Q: The target is the DNA-binding transcriptional regulator BolA from Alphaproteobacteria: MKRLDKIHSILSQALKPISIKITDDSDLHVGHAEASGAGETHFRLEIISEEFTNKTRVDRERLIHSLLADEFAAGLHSISIKASSPNDN

The starting nanobody, numbered sequentially along its chain, is: QVQLVESGGGSVQAGGSLRLSCAASGTTSSIFEMGWFRQAPGKEREGVAALLPGSGFTYYADSVKGRFTVSLDNAKNTVYLQMNSLKPEDTALYYCAAMTKFPDSSFDEAEYDYWGQGTQVTVSA

Here is the predicted structure of the unmutated complex.
């Protein structure tokens, strides 16, 4: 299973998002040694979930990072997060 | 089952730097988050900086952002707080703390299970 699919599965199960979009940005990180060949190291996440209601931006990122701990251990280097609740803005 | 020992405190003039260390021992694999808190005389204890060992994610209180950096040495089970551009307002007793439960809120003292004894930092004008 590709890391993008694992991230999607983990976050969908835990957060039941209204909207989720994940982009593999590994090829766009100039200066990171190369096309590692595999990619799957740098991602962007846009996610909307009721679970983020009444959470600060920091708390939303803490939650996502804790849910993805195994992926970080397996080779995920970074994830850029835009996390919203339906009532944000 | 987790023990935390802080070190590196001391006195420094304003604008100076100090590096605090927090050595963790015991069942350290159960730690979800490590944080630094501080308490100035006559004030409530406040969160300063924290790190999630699993992902390396870090976050900071607004009052120290850009001046303090938290980092982890996994081989030594030691968290560091590098404090630069120190101000007299940073004078406090600094505590290391560890959380072994799933996190709910940032800098919430009730979520931290283990605490060190504290190390004094004094910044003179």

All structures and substitution effects here come from computational prediction, not measurement.

What does S105G do? The binder's Ser105, in CDR3, makes a backbone hydrogen bond to the target's Arg62.

A: Computed binding goes down, and the starting design remains the baseline. The mutant has no reliable placement on the target. Glycine may make this version of the loop too flexible to hold that bond.

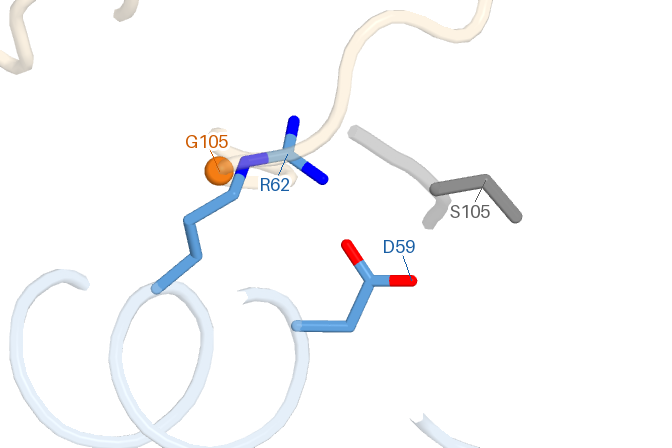
S105G overlaid on the baseline pose near target Asp59 and Arg62, with the old side chain gray, the new one orange and target residues blue. Each close-up shows one of several predicted models, with close polar atoms joined by dashes; only those that persist from model to model count as bonds in the text.

Q: What about G54A in CDR2, where Gly54 only grazes the target's Ala69 and Phe72?

A: This mutant is a better predicted binder and becomes the baseline. Ala54 rests against target Ala69, so the added methyl group probably fills a small hydrophobic gap.

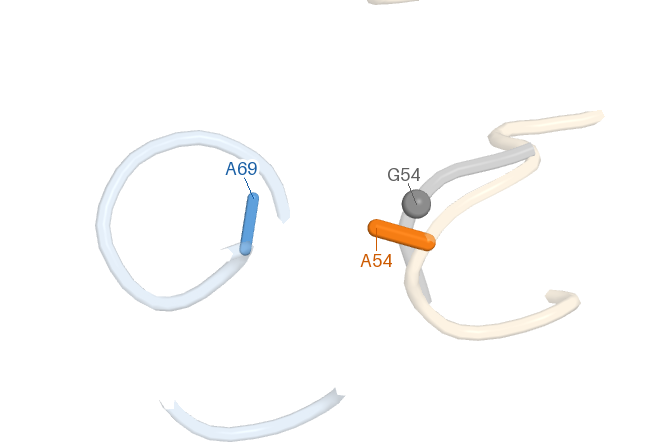
G54A beside target Ala69.

Q: P103A/D104G changes two CDR3 residues. Pro103 lies against target Ser66, while Asp104 now just brushes target Arg62. What happens?

A: The pair is predicted to boost binding, and both are kept. Ala103 makes a backbone hydrogen bond to Arg62, and Gly104 lightly touches that arginine and target Asp59. Binder Phe32 gains contact with Ser66, and binder Phe102 trades target Leu67 for Arg62, though the arginine loses its packing with binder Leu52 and its hydrogen bond with binder Tyr59. A more pliable loop may fit Arg62 better, but neither substitution can be credited alone.

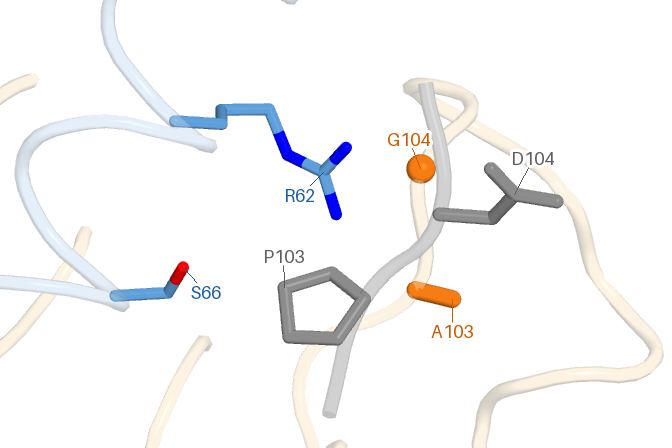
P103A/D104G with target Arg62 and Ser66.

Q: Leu52 in CDR2 sits against the target's His65. How does L52A fare?

A: Computed binding goes down sharply, so leucine stays. No dependable bound arrangement emerges. Alanine is probably too short to reach His65, leaving a gap between CDR2 and the target helix.

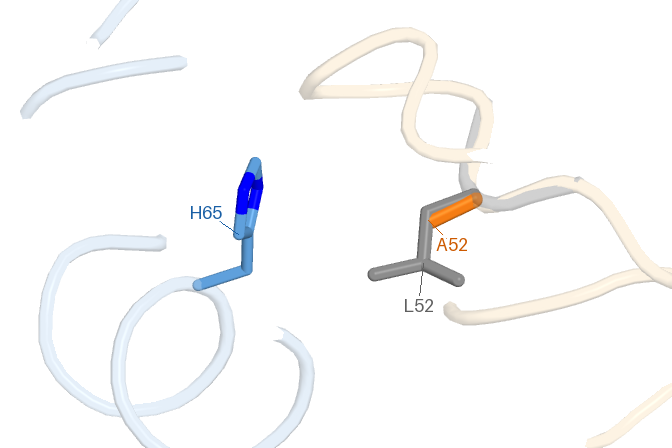
L52A overlaid on the baseline pose beside target His65.

Q: And F102E/S105D in CDR3? Phe102 covers the target's Arg62, Leu63 and Ser66, and Ser105 now only skims its Asp59 and Arg62.

A: That is a poorer predicted binder, and it is dropped. Glu102 touches and hydrogen-bonds to Ser66 but lacks the ring's other contacts, while Asp105 brings negative charge close to Asp59. Arg62 regains contacts with binder Phe57 and Tyr59 but loses its bond to binder Ala103. Lost hydrophobic packing and charge repulsion could both contribute.

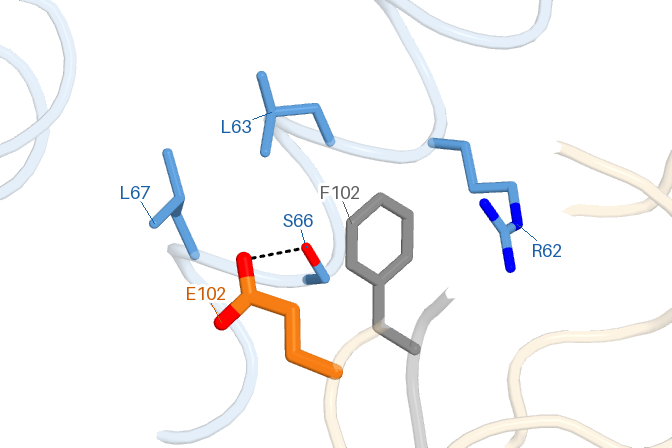
F102E with target Arg62, Leu63, Ser66 and Leu67.

Q: Phe57 in CDR2 leans on target Glu61 and His65, and Ala103 in CDR3 has its backbone bond to target Arg62. What comes of F57H/A103Y?

A: It is predicted to impair binding greatly, and the baseline stands. The mutant's position is too uncertain to assign contacts. The more polar histidine may pack less well, or the bulky tyrosine may crowd CDR3.

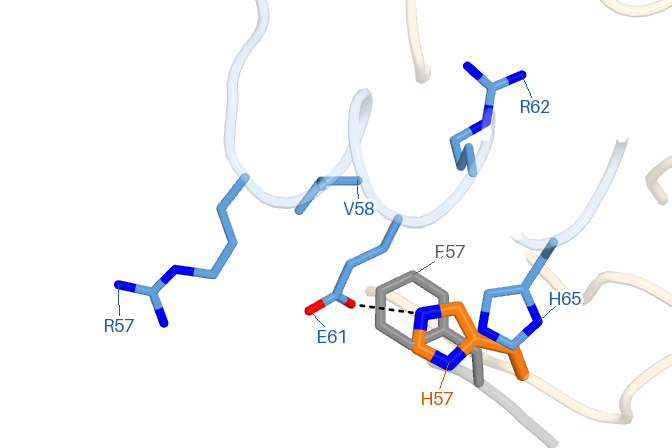
F57H among target Arg57, Val58, Glu61, Arg62 and His65.

Q: Glu33 in CDR1 forms a salt bridge with target Arg62. What does E33Q do?

A: The mutant is a far poorer predicted binder, so glutamate is retained. No convincing complex is modelled. Glutamine has nearly the same shape but no charge, which suggests that attraction to the arginine is what matters here.

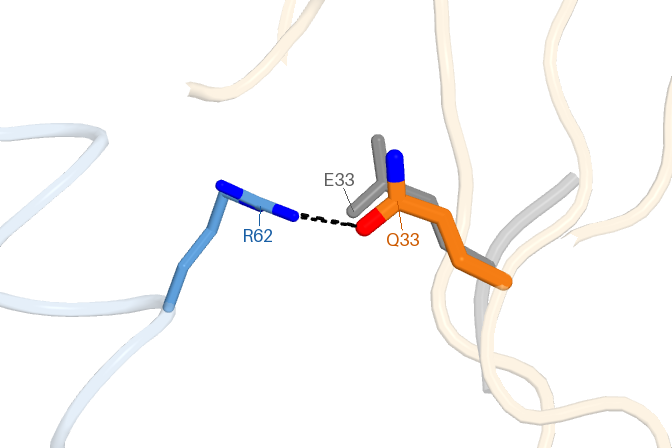
E33Q next to target Arg62.

Q: How about F102A/G104D? In CDR3, Phe102 spans target Arg62, Leu63 and Ser66, and Gly104 hardly reaches target Asp59 and Arg62.

A: Computed binding goes down steeply, and neither is kept. Ala102 has no consistent target contact, and Asp104 only brushes target Lys55 and Arg62. Binder Leu52 and Phe57 pick up contact with Arg62, apparently without compensating. Losing the aromatic ring is a plausible cause, although the aspartate may also disturb the loop.

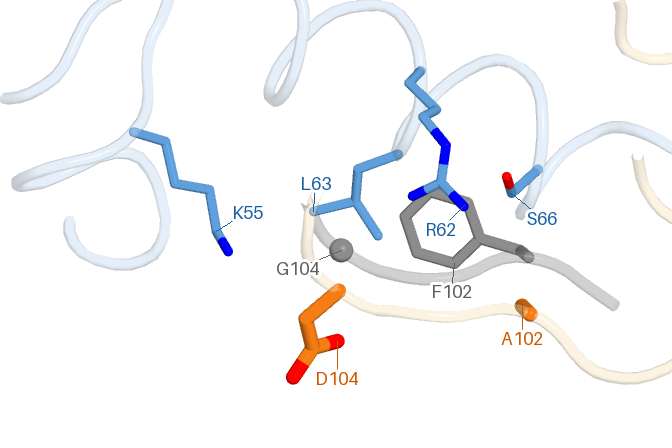
F102A/G104D with target Lys55, Arg62, Leu63 and Ser66.

Q: What happens with P53V/S105G? Pro53 in CDR2 has no consistent target contact, and Ser105 in CDR3 grazes target Asp59 and Arg62.

A: Together they are predicted to improve binding, giving a new baseline. Val53 and Gly105 touch the target no more than their predecessors, but binder Phe32 now meets target Ala69, and binder Leu52 and Phe57 meet Arg62. The loops may be settling differently. S105G alone lowers computed binding in the starting design, so its effect may depend on the since remodelled CDR3, or Val53 may supply the gain.

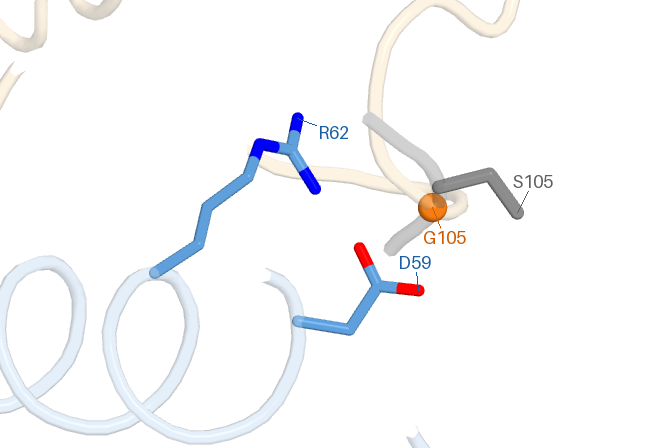
S105G near target Asp59 and Arg62.

Q: Phe32 in CDR1 now lies on target Ser66 and Ala69. What is the effect of F32D?

A: Computed binding goes up, and the substitution is carried forward. Asp32 makes no lasting target contact, so its own interactions don't explain the gain. Binder Leu52 reaches Ser66, however, and binder Tyr59 recovers its hydrogen bond to target Arg62. Removing the ring perhaps lets CDR2 sit more snugly.

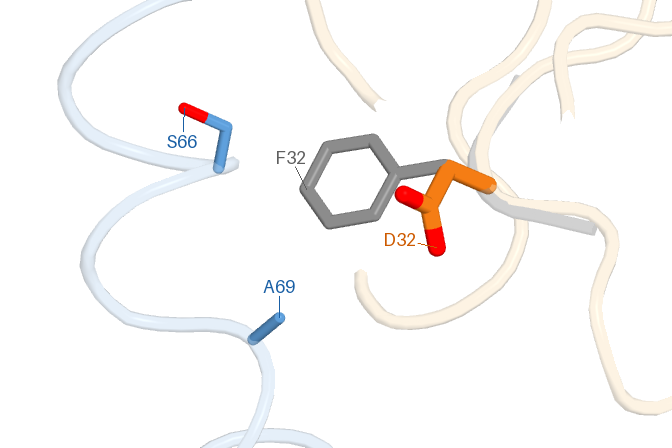
F32D with target Ser66 and Ala69.

Q: Ser55 in CDR2 nestles against target His65 and Phe72. What about S55L?

A: It is predicted to diminish binding severely, and serine stays. The mutant finds no well-defined place on BolA. Leucine might seem suited to these ring-bearing neighbours, but the space is probably too tight for it.

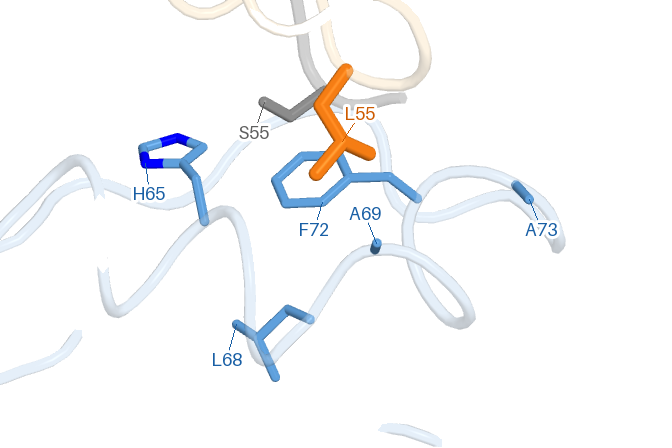
S55L overlaid on the baseline pose among target His65, Leu68, Ala69, Phe72 and Ala73.

Q: And Y59F? Tyr59 in CDR2 contacts target Val58 and Arg62 and hydrogen-bonds to the arginine.

A: This is a much poorer predicted binder and is set aside. Its bound orientation is uncertain. Only the hydroxyl group is removed, which points to the hydrogen bond as an important support for Arg62 in this baseline.

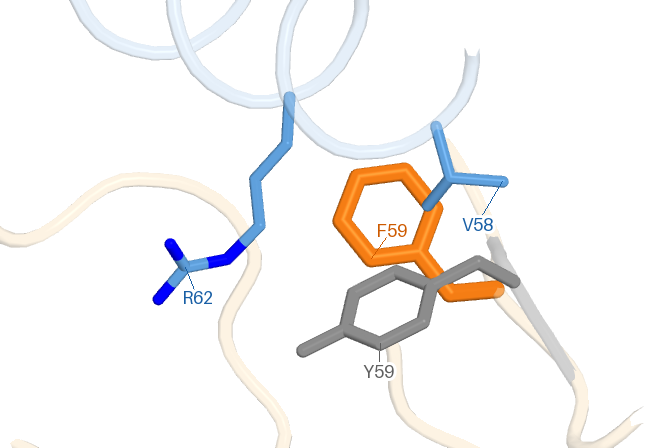
Y59F overlaid on the baseline pose with target Val58 and Arg62.

Q: What does E33L do at the CDR1 position that forms the salt bridge with target Arg62?

A: Computed binding goes far down, leaving the baseline in place. There is no trustworthy complex to inspect. With both glutamine and leucine faring badly, the negative charge looks like the feature this position needs.

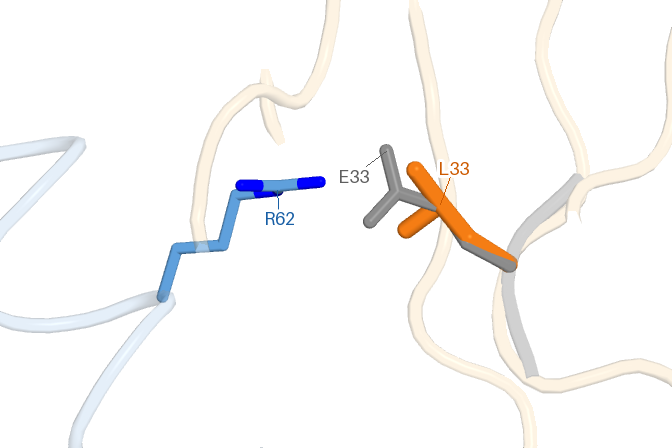
E33L overlaid on the baseline pose beside target Arg62.

Q: How does Y59I/F102L fare? Binder Tyr59 touches target Val58 and bonds to Arg62, while binder Phe102 covers that arginine and target Leu63 and Ser66.

A: The pair is predicted to impair binding and is not adopted. Ile59 still contacts Val58 and Arg62 but cannot make the hydrogen bond, and Leu102 keeps Arg62 and Ser66 but misses Leu63. Binder Phe57 gains contact with Val58, while binder Gly105 loses a backbone bond it has to Arg62 in the baseline. Aliphatic side chains seem to replace these rings only in part.

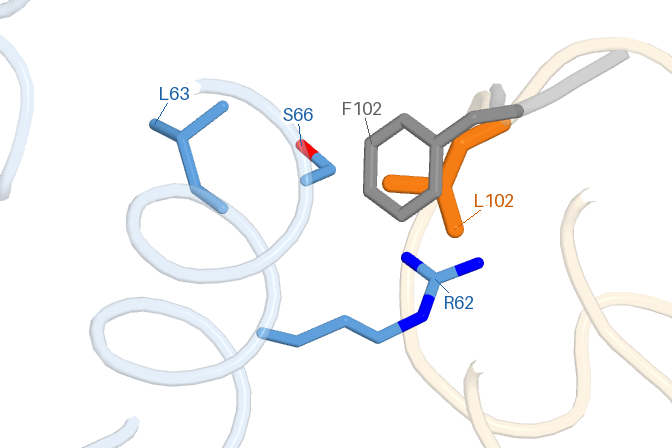
F102L with target Arg62, Leu63 and Ser66.

Q: What of F102H/G104I in CDR3? Phe102 has those same contacts, and Gly104 now makes a backbone hydrogen bond to target Arg62.

A: Computed binding goes down by a large margin, and both are discarded. The nanobody is modelled in a different pose, with His102 pairing backbone to backbone with target Asp24. Ile104 does likewise with target Ile22 and rests on the target's Leu4, His8 and Ile22. A more polar ring and a bulky replacement for glycine may together spoil the fit at the original site.

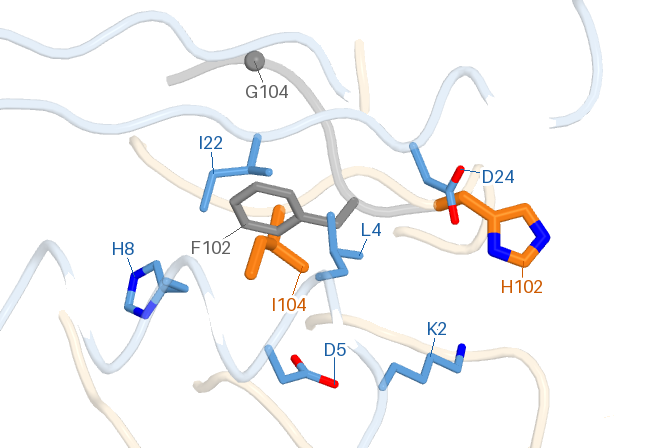
F102H/G104I, with the baseline overlaid on the mutant's pose, near target Lys2, Leu4, Asp5, His8, Ile22 and Asp24.

Q: F102Y/G105P alters the same CDR3 ring over target Arg62, Leu63 and Ser66, plus Gly105, whose backbone bonds to Arg62. What is the result?

A: The mutant is a far poorer predicted binder, so the baseline holds. It cannot be placed with any certainty. Proline restricts the backbone and may distort the turn around Arg62, though tyrosine's extra hydroxyl could also fit badly.

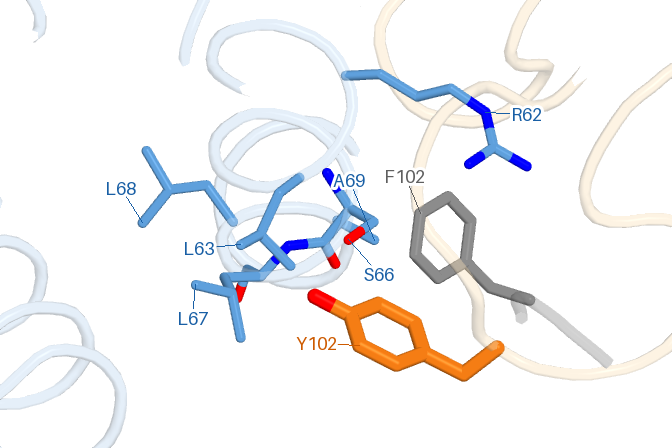
F102Y overlaid on the baseline pose among target Arg62, Leu63, Ser66, Leu67, Leu68 and Ala69.

Q: Leu52 in CDR2 touches target Arg62, His65 and Ser66, and Ser106 in CDR3 has backbone and side-chain hydrogen bonds to target Asp59. What does L52M/S106G do?

A: Computed binding is about the same, and the baseline is kept. Met52 reaches the same residues as leucine, and Gly106 preserves the backbone bond. Methionine seems an adequate stand-in and the serine hydroxyl dispensable, although opposing effects could be cancelling.

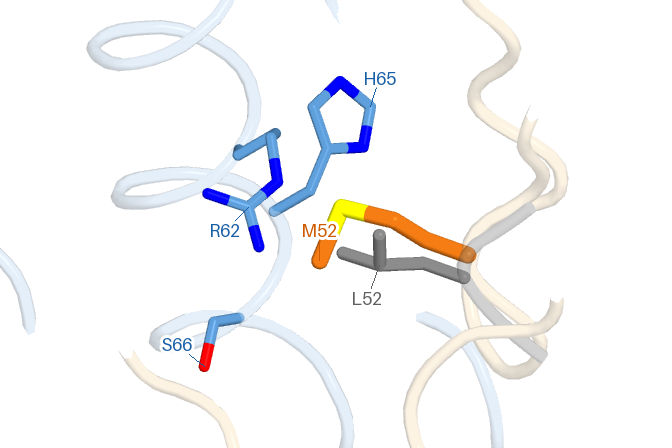
L52M with target Arg62, His65 and Ser66.

Q: And S55R/Y59W in CDR2? Ser55 adjoins target His65 and Phe72, while Tyr59 lies on target Val58 and Arg62 and bonds to the latter.

A: They are predicted to diminish binding greatly, and neither is retained. No clear binding mode appears. Arginine may be too large for position 55, as leucine seems to be, and tryptophan adds bulk while lacking tyrosine's hydroxyl. Either could be responsible.

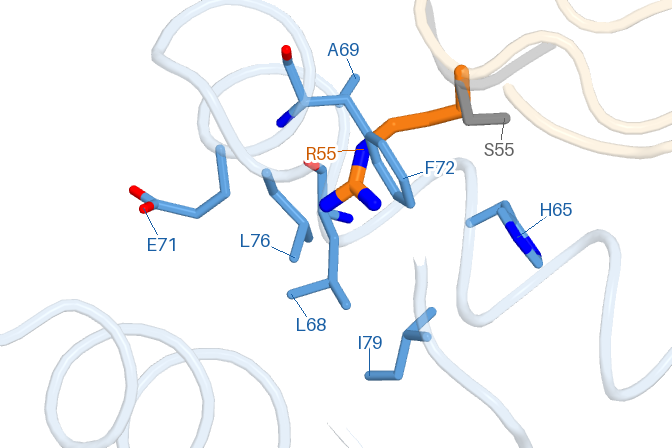
S55R overlaid on the baseline pose near target His65, Leu68, Ala69, Glu71 and Phe72.

Q: Which design is best overall?

A: The one carrying F32D/P53V/G54A/P103A/D104G/S105G is a far better predicted binder than the starting nanobody, with a confidently modelled interface: QVQLVESGGGSVQAGGSLRLSCAASGTTSSIDEMGWFRQAPGKEREGVAALLVASGFTYYADSVKGRFTVSLDNAKNTVYLQMNSLKPEDTALYYCAAMTKFAGGSFDEAEYDYWGQGTQVTVSA

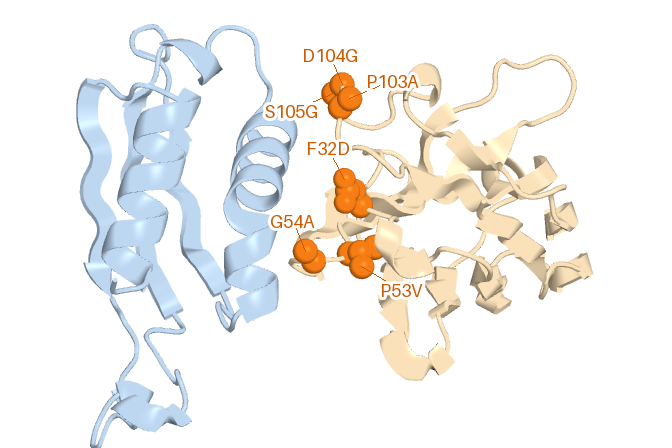
The whole final complex, with the target pale blue, the binder pale orange and side chains that differ from the start as orange spheres.

Q: What does this target want from a binder?

A: The predictions favor a binder that surrounds Arg62 on BolA's helical surface. On the nanobody, Glu33 supplies the opposite charge, Tyr59 a ring and a hydrogen bond, and Phe57 and Phe102 aromatic packing. The small Ala103, Gly104 and Gly105 form backbone bonds to that arginine, while binder position 106 holds target Asp59 through a backbone bond.

Around the target's His65, Ala69 and Phe72, they favor a sizeable hydrophobic side chain such as leucine or methionine at binder position 52, alanine at 54 and a small residue such as serine at 55. At binder position 32, aspartate is preferred to phenylalanine despite making less contact.

They argue against neutralizing the binder's Glu33, shortening Leu52, enlarging Ser55 or removing the hydroxyl of Tyr59. Less firmly, since the evidence comes from paired substitutions, they also discourage replacing its Phe57 or Phe102, or putting bulky, rigid or acidic residues at positions 103 to 105.